Interviewer: What surface does this antibody Fv cover?

Designer: It lies across strands, a loop and a neighbouring helical face of Shal_4069, a UPF0102 protein from Shewanella halifaxensis. All structures and binding effects here are computed and would need experiments to confirm them.

Interviewer: The target sequence is: MTADNPNQGQIAEHAARQYLQQRGLIFVEQNVRYRFGEIDIVMKDGSDWVFVEVKYRSASQYGGAVNSLSAAQAGRIRKAASHYIQLNRIDAICRFDVIAADPQGIQWIRDAF

The starting Fv is: VH: QVQLVQSGAEVKKPGSSVKVSCKASGGRFELGVYSWVRQAPGQGLEYLGWILLSLGLDKYNEKFKGRVTITADKSTSTAYMELSSLRSEDTAVYYCARDHQGSDSEDEVDYWGQGTMVTVSS VL: DVVMTQSPLSLPVTLGQPASISCRSSQSLISKYGYTELYWFQQRPGQSPRRLIYKVPNRVSGVPDRFSGSGSGTDFTLKISRVEAEDVGVYYCMQGLNELETFGQGTKLEIK

How do we tell their residues apart?

Designer: Binder residues carry VH or VL, and the rest belong to the target. Numbering is sequential along each chain. Each mutant is compared with the reference, the best design so far.

Interviewer: What does VL E99Q do in CDR-L3?

Designer: Predicted binding is reduced. The glutamate forms a salt bridge with target R76, whereas glutamine rests against R35, and VH D104 also loses hold of N31. The two side chains are similar in size, so the negative charge probably matters. Glutamate stays.

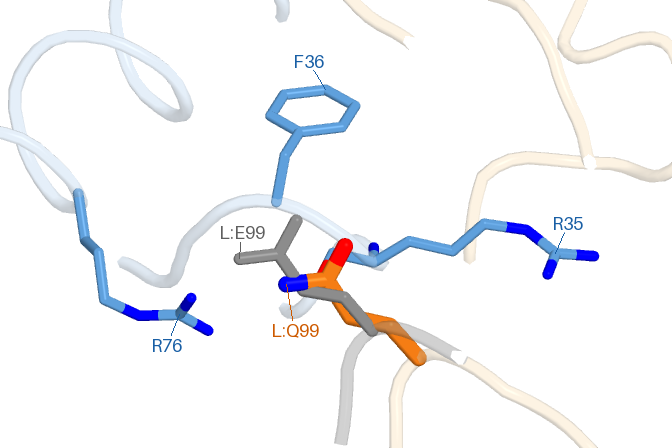
VL E99Q, with the old side chain in gray, the new one in orange, and target R35, F36 and R76 in blue. The close-ups each come from a single predicted structure, whose polar contacts are dashed; a bond that most other predictions lack is treated as absent in the text.

Interviewer: And VL E37W, in CDR-L1?

Designer: Predicted binding is essentially unchanged. Glutamate has no steady partner here, while tryptophan leans on target R33, and VL Y35 gains a hydrogen bond to N31. The added contact brings no clear advantage, so the substitution is not kept.

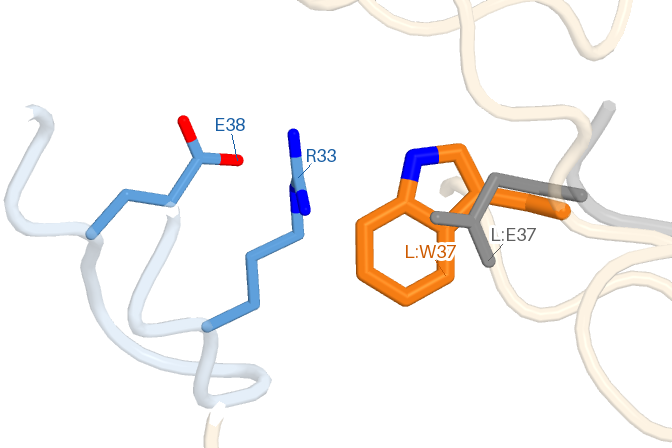
VL E37W beside target R33 and E38.

Interviewer: How does VH L57Y fare in CDR-H2?

Designer: It comes out behind in the prediction. Leucine touches target F36 and K79, but tyrosine keeps only K79. VH L55 also leaves F36, and VH L52 leaves H83. The larger ring seems to unsettle a hydrophobic cluster, and new hydrogen bonds from VH S35 and VH S54 do not make up for it.

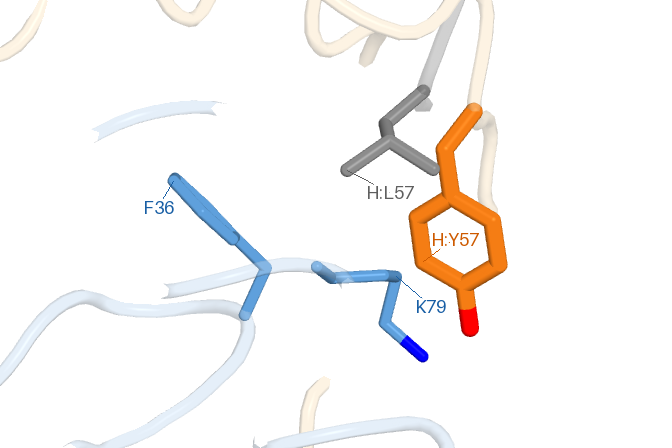
VH L57Y with target F36 and K79.

Interviewer: What about VL G96Y in CDR-L3?

Designer: The prediction puts it about level with the reference. Glycine makes no lasting contact, whereas tyrosine lies against target R35 and hydrogen-bonds to its backbone. The contacts do not explain why this gains nothing, and glycine stays.

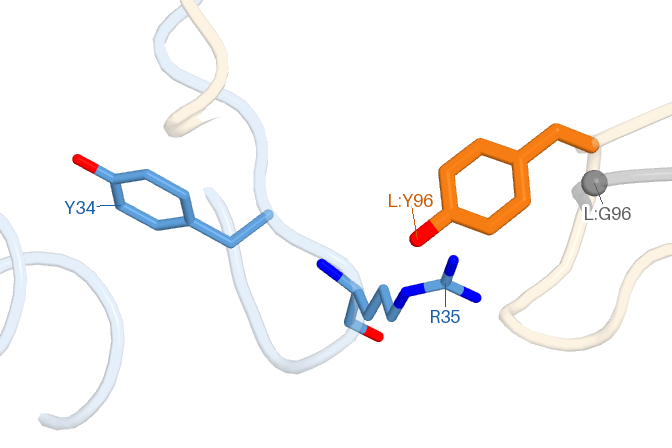
VL G96Y near target Y34 and R35.

Interviewer: What happens with VH R28G in CDR-H1?

Designer: This reduces predicted binding. Arginine hydrogen-bonds to the backbone of target Q86 and L87 and lies against L87 and R89, all of which glycine gives up. Those contacts at the end of a helix apparently outweigh any repulsion from R89.

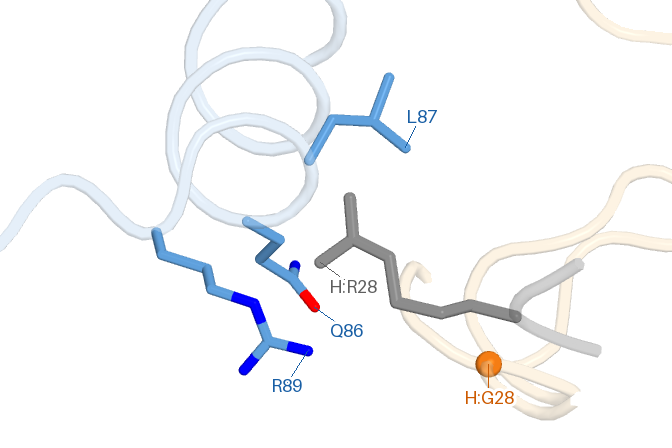
VH R28G with target Q86, L87 and R89.

Interviewer: And VH L52I, in CDR-H2?

Designer: The mutant comes out behind in the prediction. Leucine reaches both target F36 and H83, isoleucine only F36. Nearby contacts shuffle, with VH V33 gaining F36 and VH L57 losing it. Since these side chains are isomers, shape is the likely cause: isoleucine branches closer to the backbone.

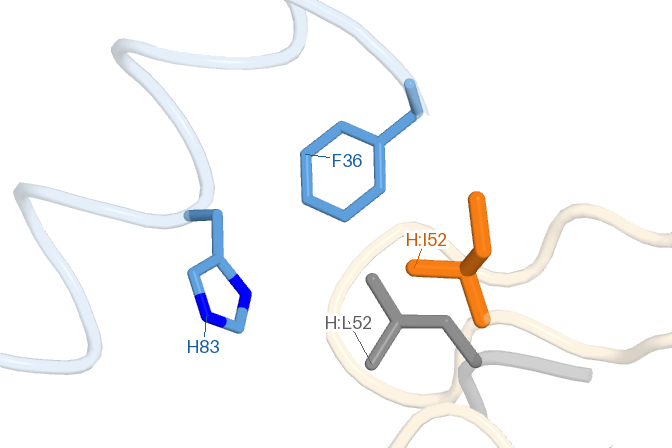
VH L52I beside target F36 and H83.

Interviewer: What does VH L52K do at that position?

Designer: Predicted binding is greatly reduced. No reliable arrangement of the complex emerges, so lysine's contacts cannot be described. Burying a charge where leucine meets target F36 and H83 would plausibly be costly. Leucine stays.

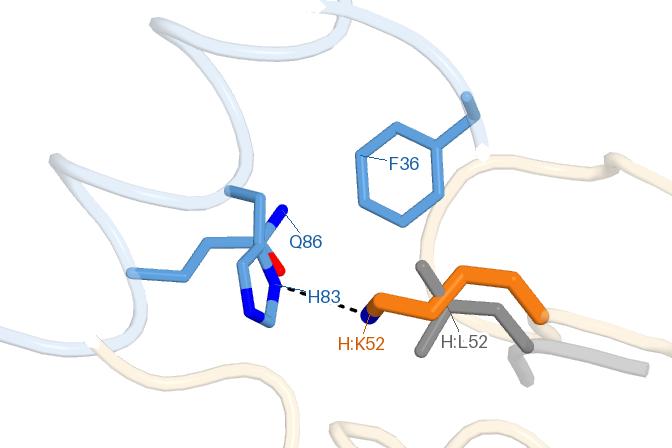
VH L52K with target F36, H83 and Q86.

Interviewer: How about VL L97H in CDR-L3?

Designer: It leaves predicted binding roughly unchanged. Neither residue holds a steady contact with the target, which may be why the change in polarity matters little. It is not adopted.

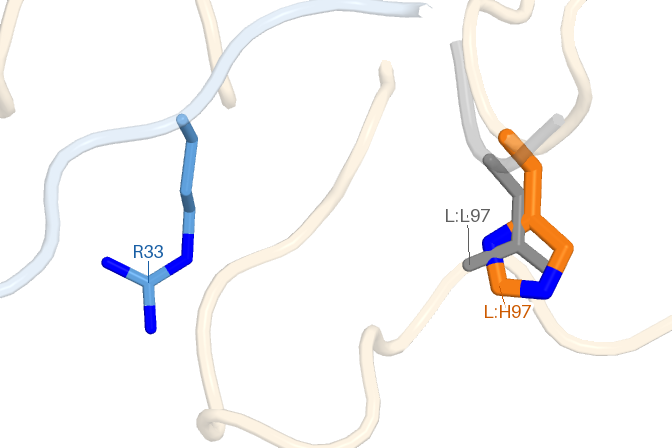
VL L97H near target R33.

Interviewer: What comes of VH V33D in CDR-H1?

Designer: It falls behind in the prediction. Valine rests against target R35, and aspartate turns that into a salt bridge. VH S54 gains hydrogen bonds too, but VH L52 loses H83, VH L57 loses F36, and VH R28 no longer nestles against L87. The ion pair probably cannot repay the disturbed packing and the cost of stripping water from aspartate. The starting design remains the reference.

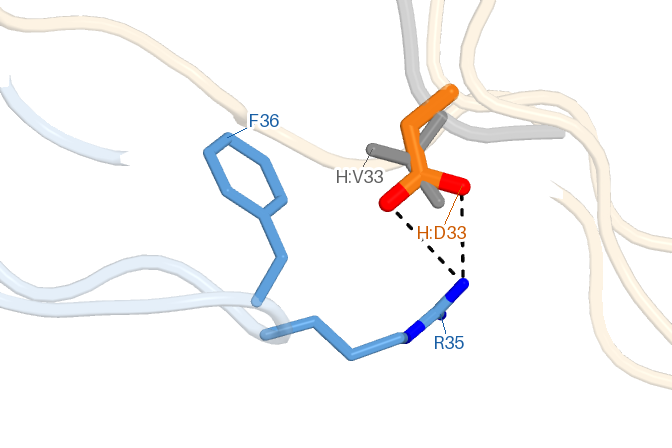
VH V33D beside target R35 and F36.

Interviewer: And VH E106A, in CDR-H3?

Designer: Predicted binding is improved, and this mutant becomes the reference. Neither residue steadily touches the target, so the effect looks indirect. The backbone of VL L97 gains a hydrogen bond to target R33 and VH L55 meets K79, while VH S103 leaves V32 and VH D104 loses its hold on N31. Removing a charge may let this acidic loop settle differently.

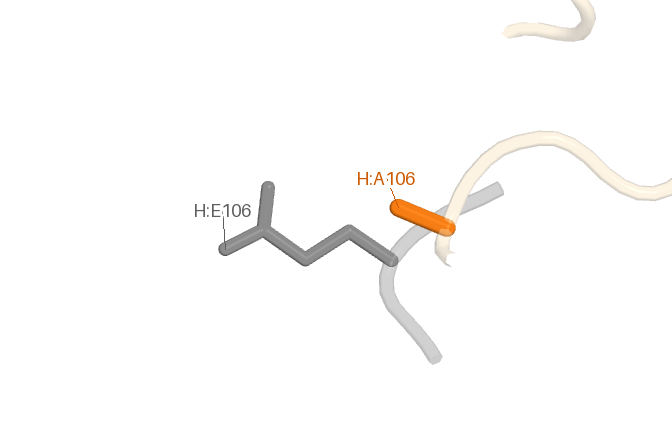
VH E106A, with no target residue close enough to be drawn.

Interviewer: What does VH D104G do on that background?

Designer: It comes out ahead in the prediction and is carried forward. Aspartate now only grazes target Q30 and N31, and glycine merely brushes E29, V32 and R33, so the contacts explain little. Glycine may allow a more suitable turn, or it may help to lose an acid near E29.

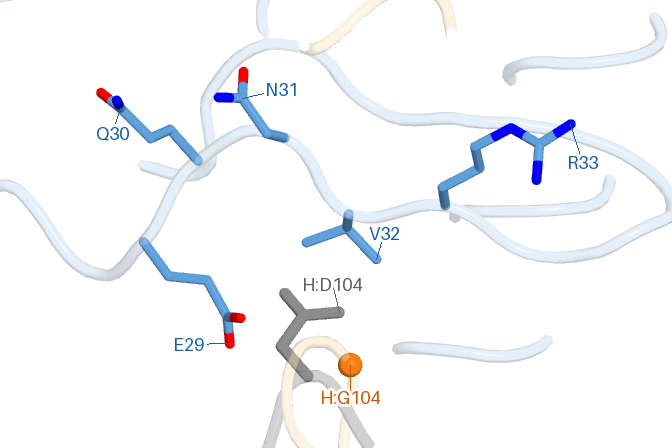
VH D104G with target E29, Q30, N31, V32 and R33.

Interviewer: How does VH R28Y fare in CDR-H1?

Designer: Here predicted binding is reduced. Tyrosine lies against target R89 and hydrogen-bonds to it, and VH L55 picks up H83, but the bonds to the Q86 and L87 backbone disappear. Glycine loses those as well, which suggests they are what makes arginine useful. Arginine stays.

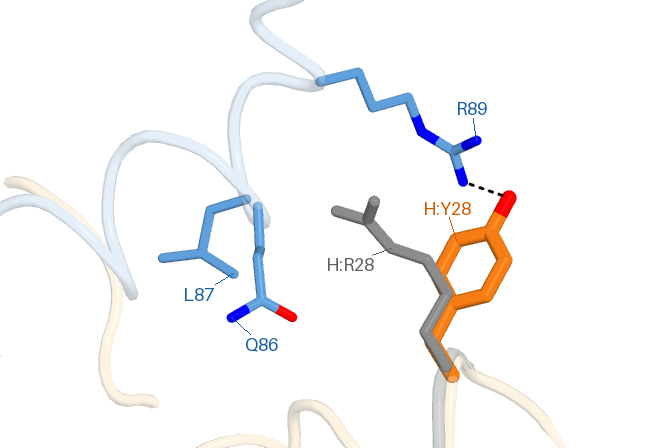
VH R28Y beside target Q86, L87 and R89.

Interviewer: What about VH V109L in CDR-H3?

Designer: This substitution improves predicted binding and joins the reference. Valine has no steady contact, and leucine only skims target R35. Elsewhere, VH S35 gains a hydrogen bond to R35, VH Q101 gains one to H83, and VH L31 also meets H83. The longer side chain may help by bracing the base of the loop.

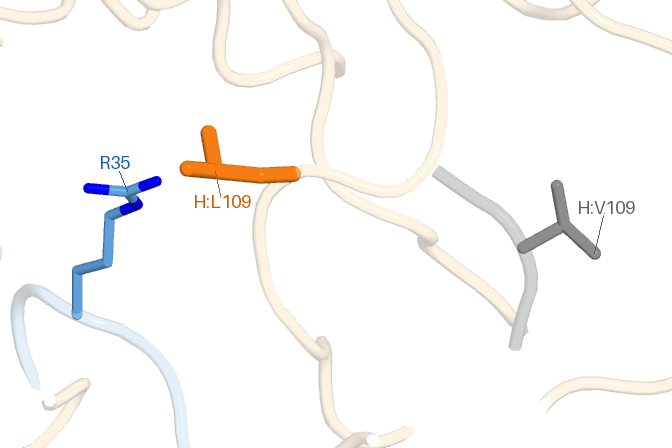
VH V109L near target R35, with the old binder laid onto the new pose.

Interviewer: And VH S103L, in the same loop?

Designer: Predicted binding is about unchanged. Both residues hydrogen-bond to target N88 through their own backbone, which needs no particular side chain. VH S105 loses its bond to the N31 backbone without evident cost. Serine stays.

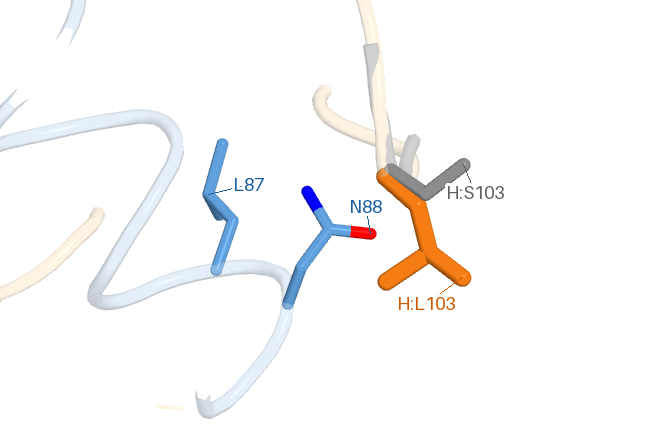
VH S103L with target L87 and N88.

Interviewer: Which design stands best overall?

Designer: The one carrying VH E106A+D104G+V109L, which comes out far ahead of the start in the prediction and has a confidently modelled interface. Its sequence is: VH: QVQLVQSGAEVKKPGSSVKVSCKASGGRFELGVYSWVRQAPGQGLEYLGWILLSLGLDKYNEKFKGRVTITADKSTSTAYMELSSLRSEDTAVYYCARDHQGSGSADELDYWGQGTMVTVSS VL: DVVMTQSPLSLPVTLGQPASISCRSSQSLISKYGYTELYWFQQRPGQSPRRLIYKVPNRVSGVPDRFSGSGSGTDFTLKISRVEAEDVGVYYCMQGLNELETFGQGTKLEIK

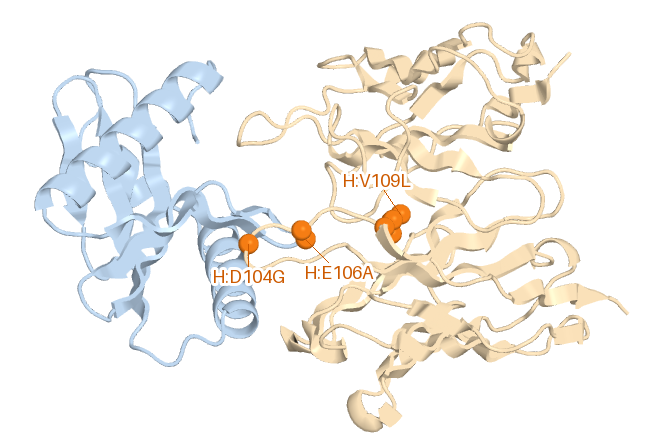
The whole final complex, with the target in pale blue, the binder in pale orange, and side chains that differ from the start as orange spheres.

Interviewer: So what does this target want from a binder?

Designer: The predictions favor a closely fitted hydrophobic patch around target F36, built from VH W50 and the leucines at VH 52, 55 and 57. They also favor arginine at VH 28 for the helix end and glutamate at VL 99 for R76.

In the final model, target R35 takes salt bridges from VH D99 and VL E101 and hydrogen bonds from VH S35 and VH Y47. VL K32 pairs with D40 and E53, and VL Y33 lies along E38 to D40, though no mutant tests these six binder positions.

In CDR-H3, the predictions favor small, uncharged residues at VH 104 and 106, whose backbones end up hydrogen-bonding to target Y34 and R33, and leucine at VH 109. They weigh against lysine or isoleucine at VH 52, tyrosine at VH 57 and aspartate at VH 33. Aromatic rings at VL 37 or 96 add contact with no predicted gain.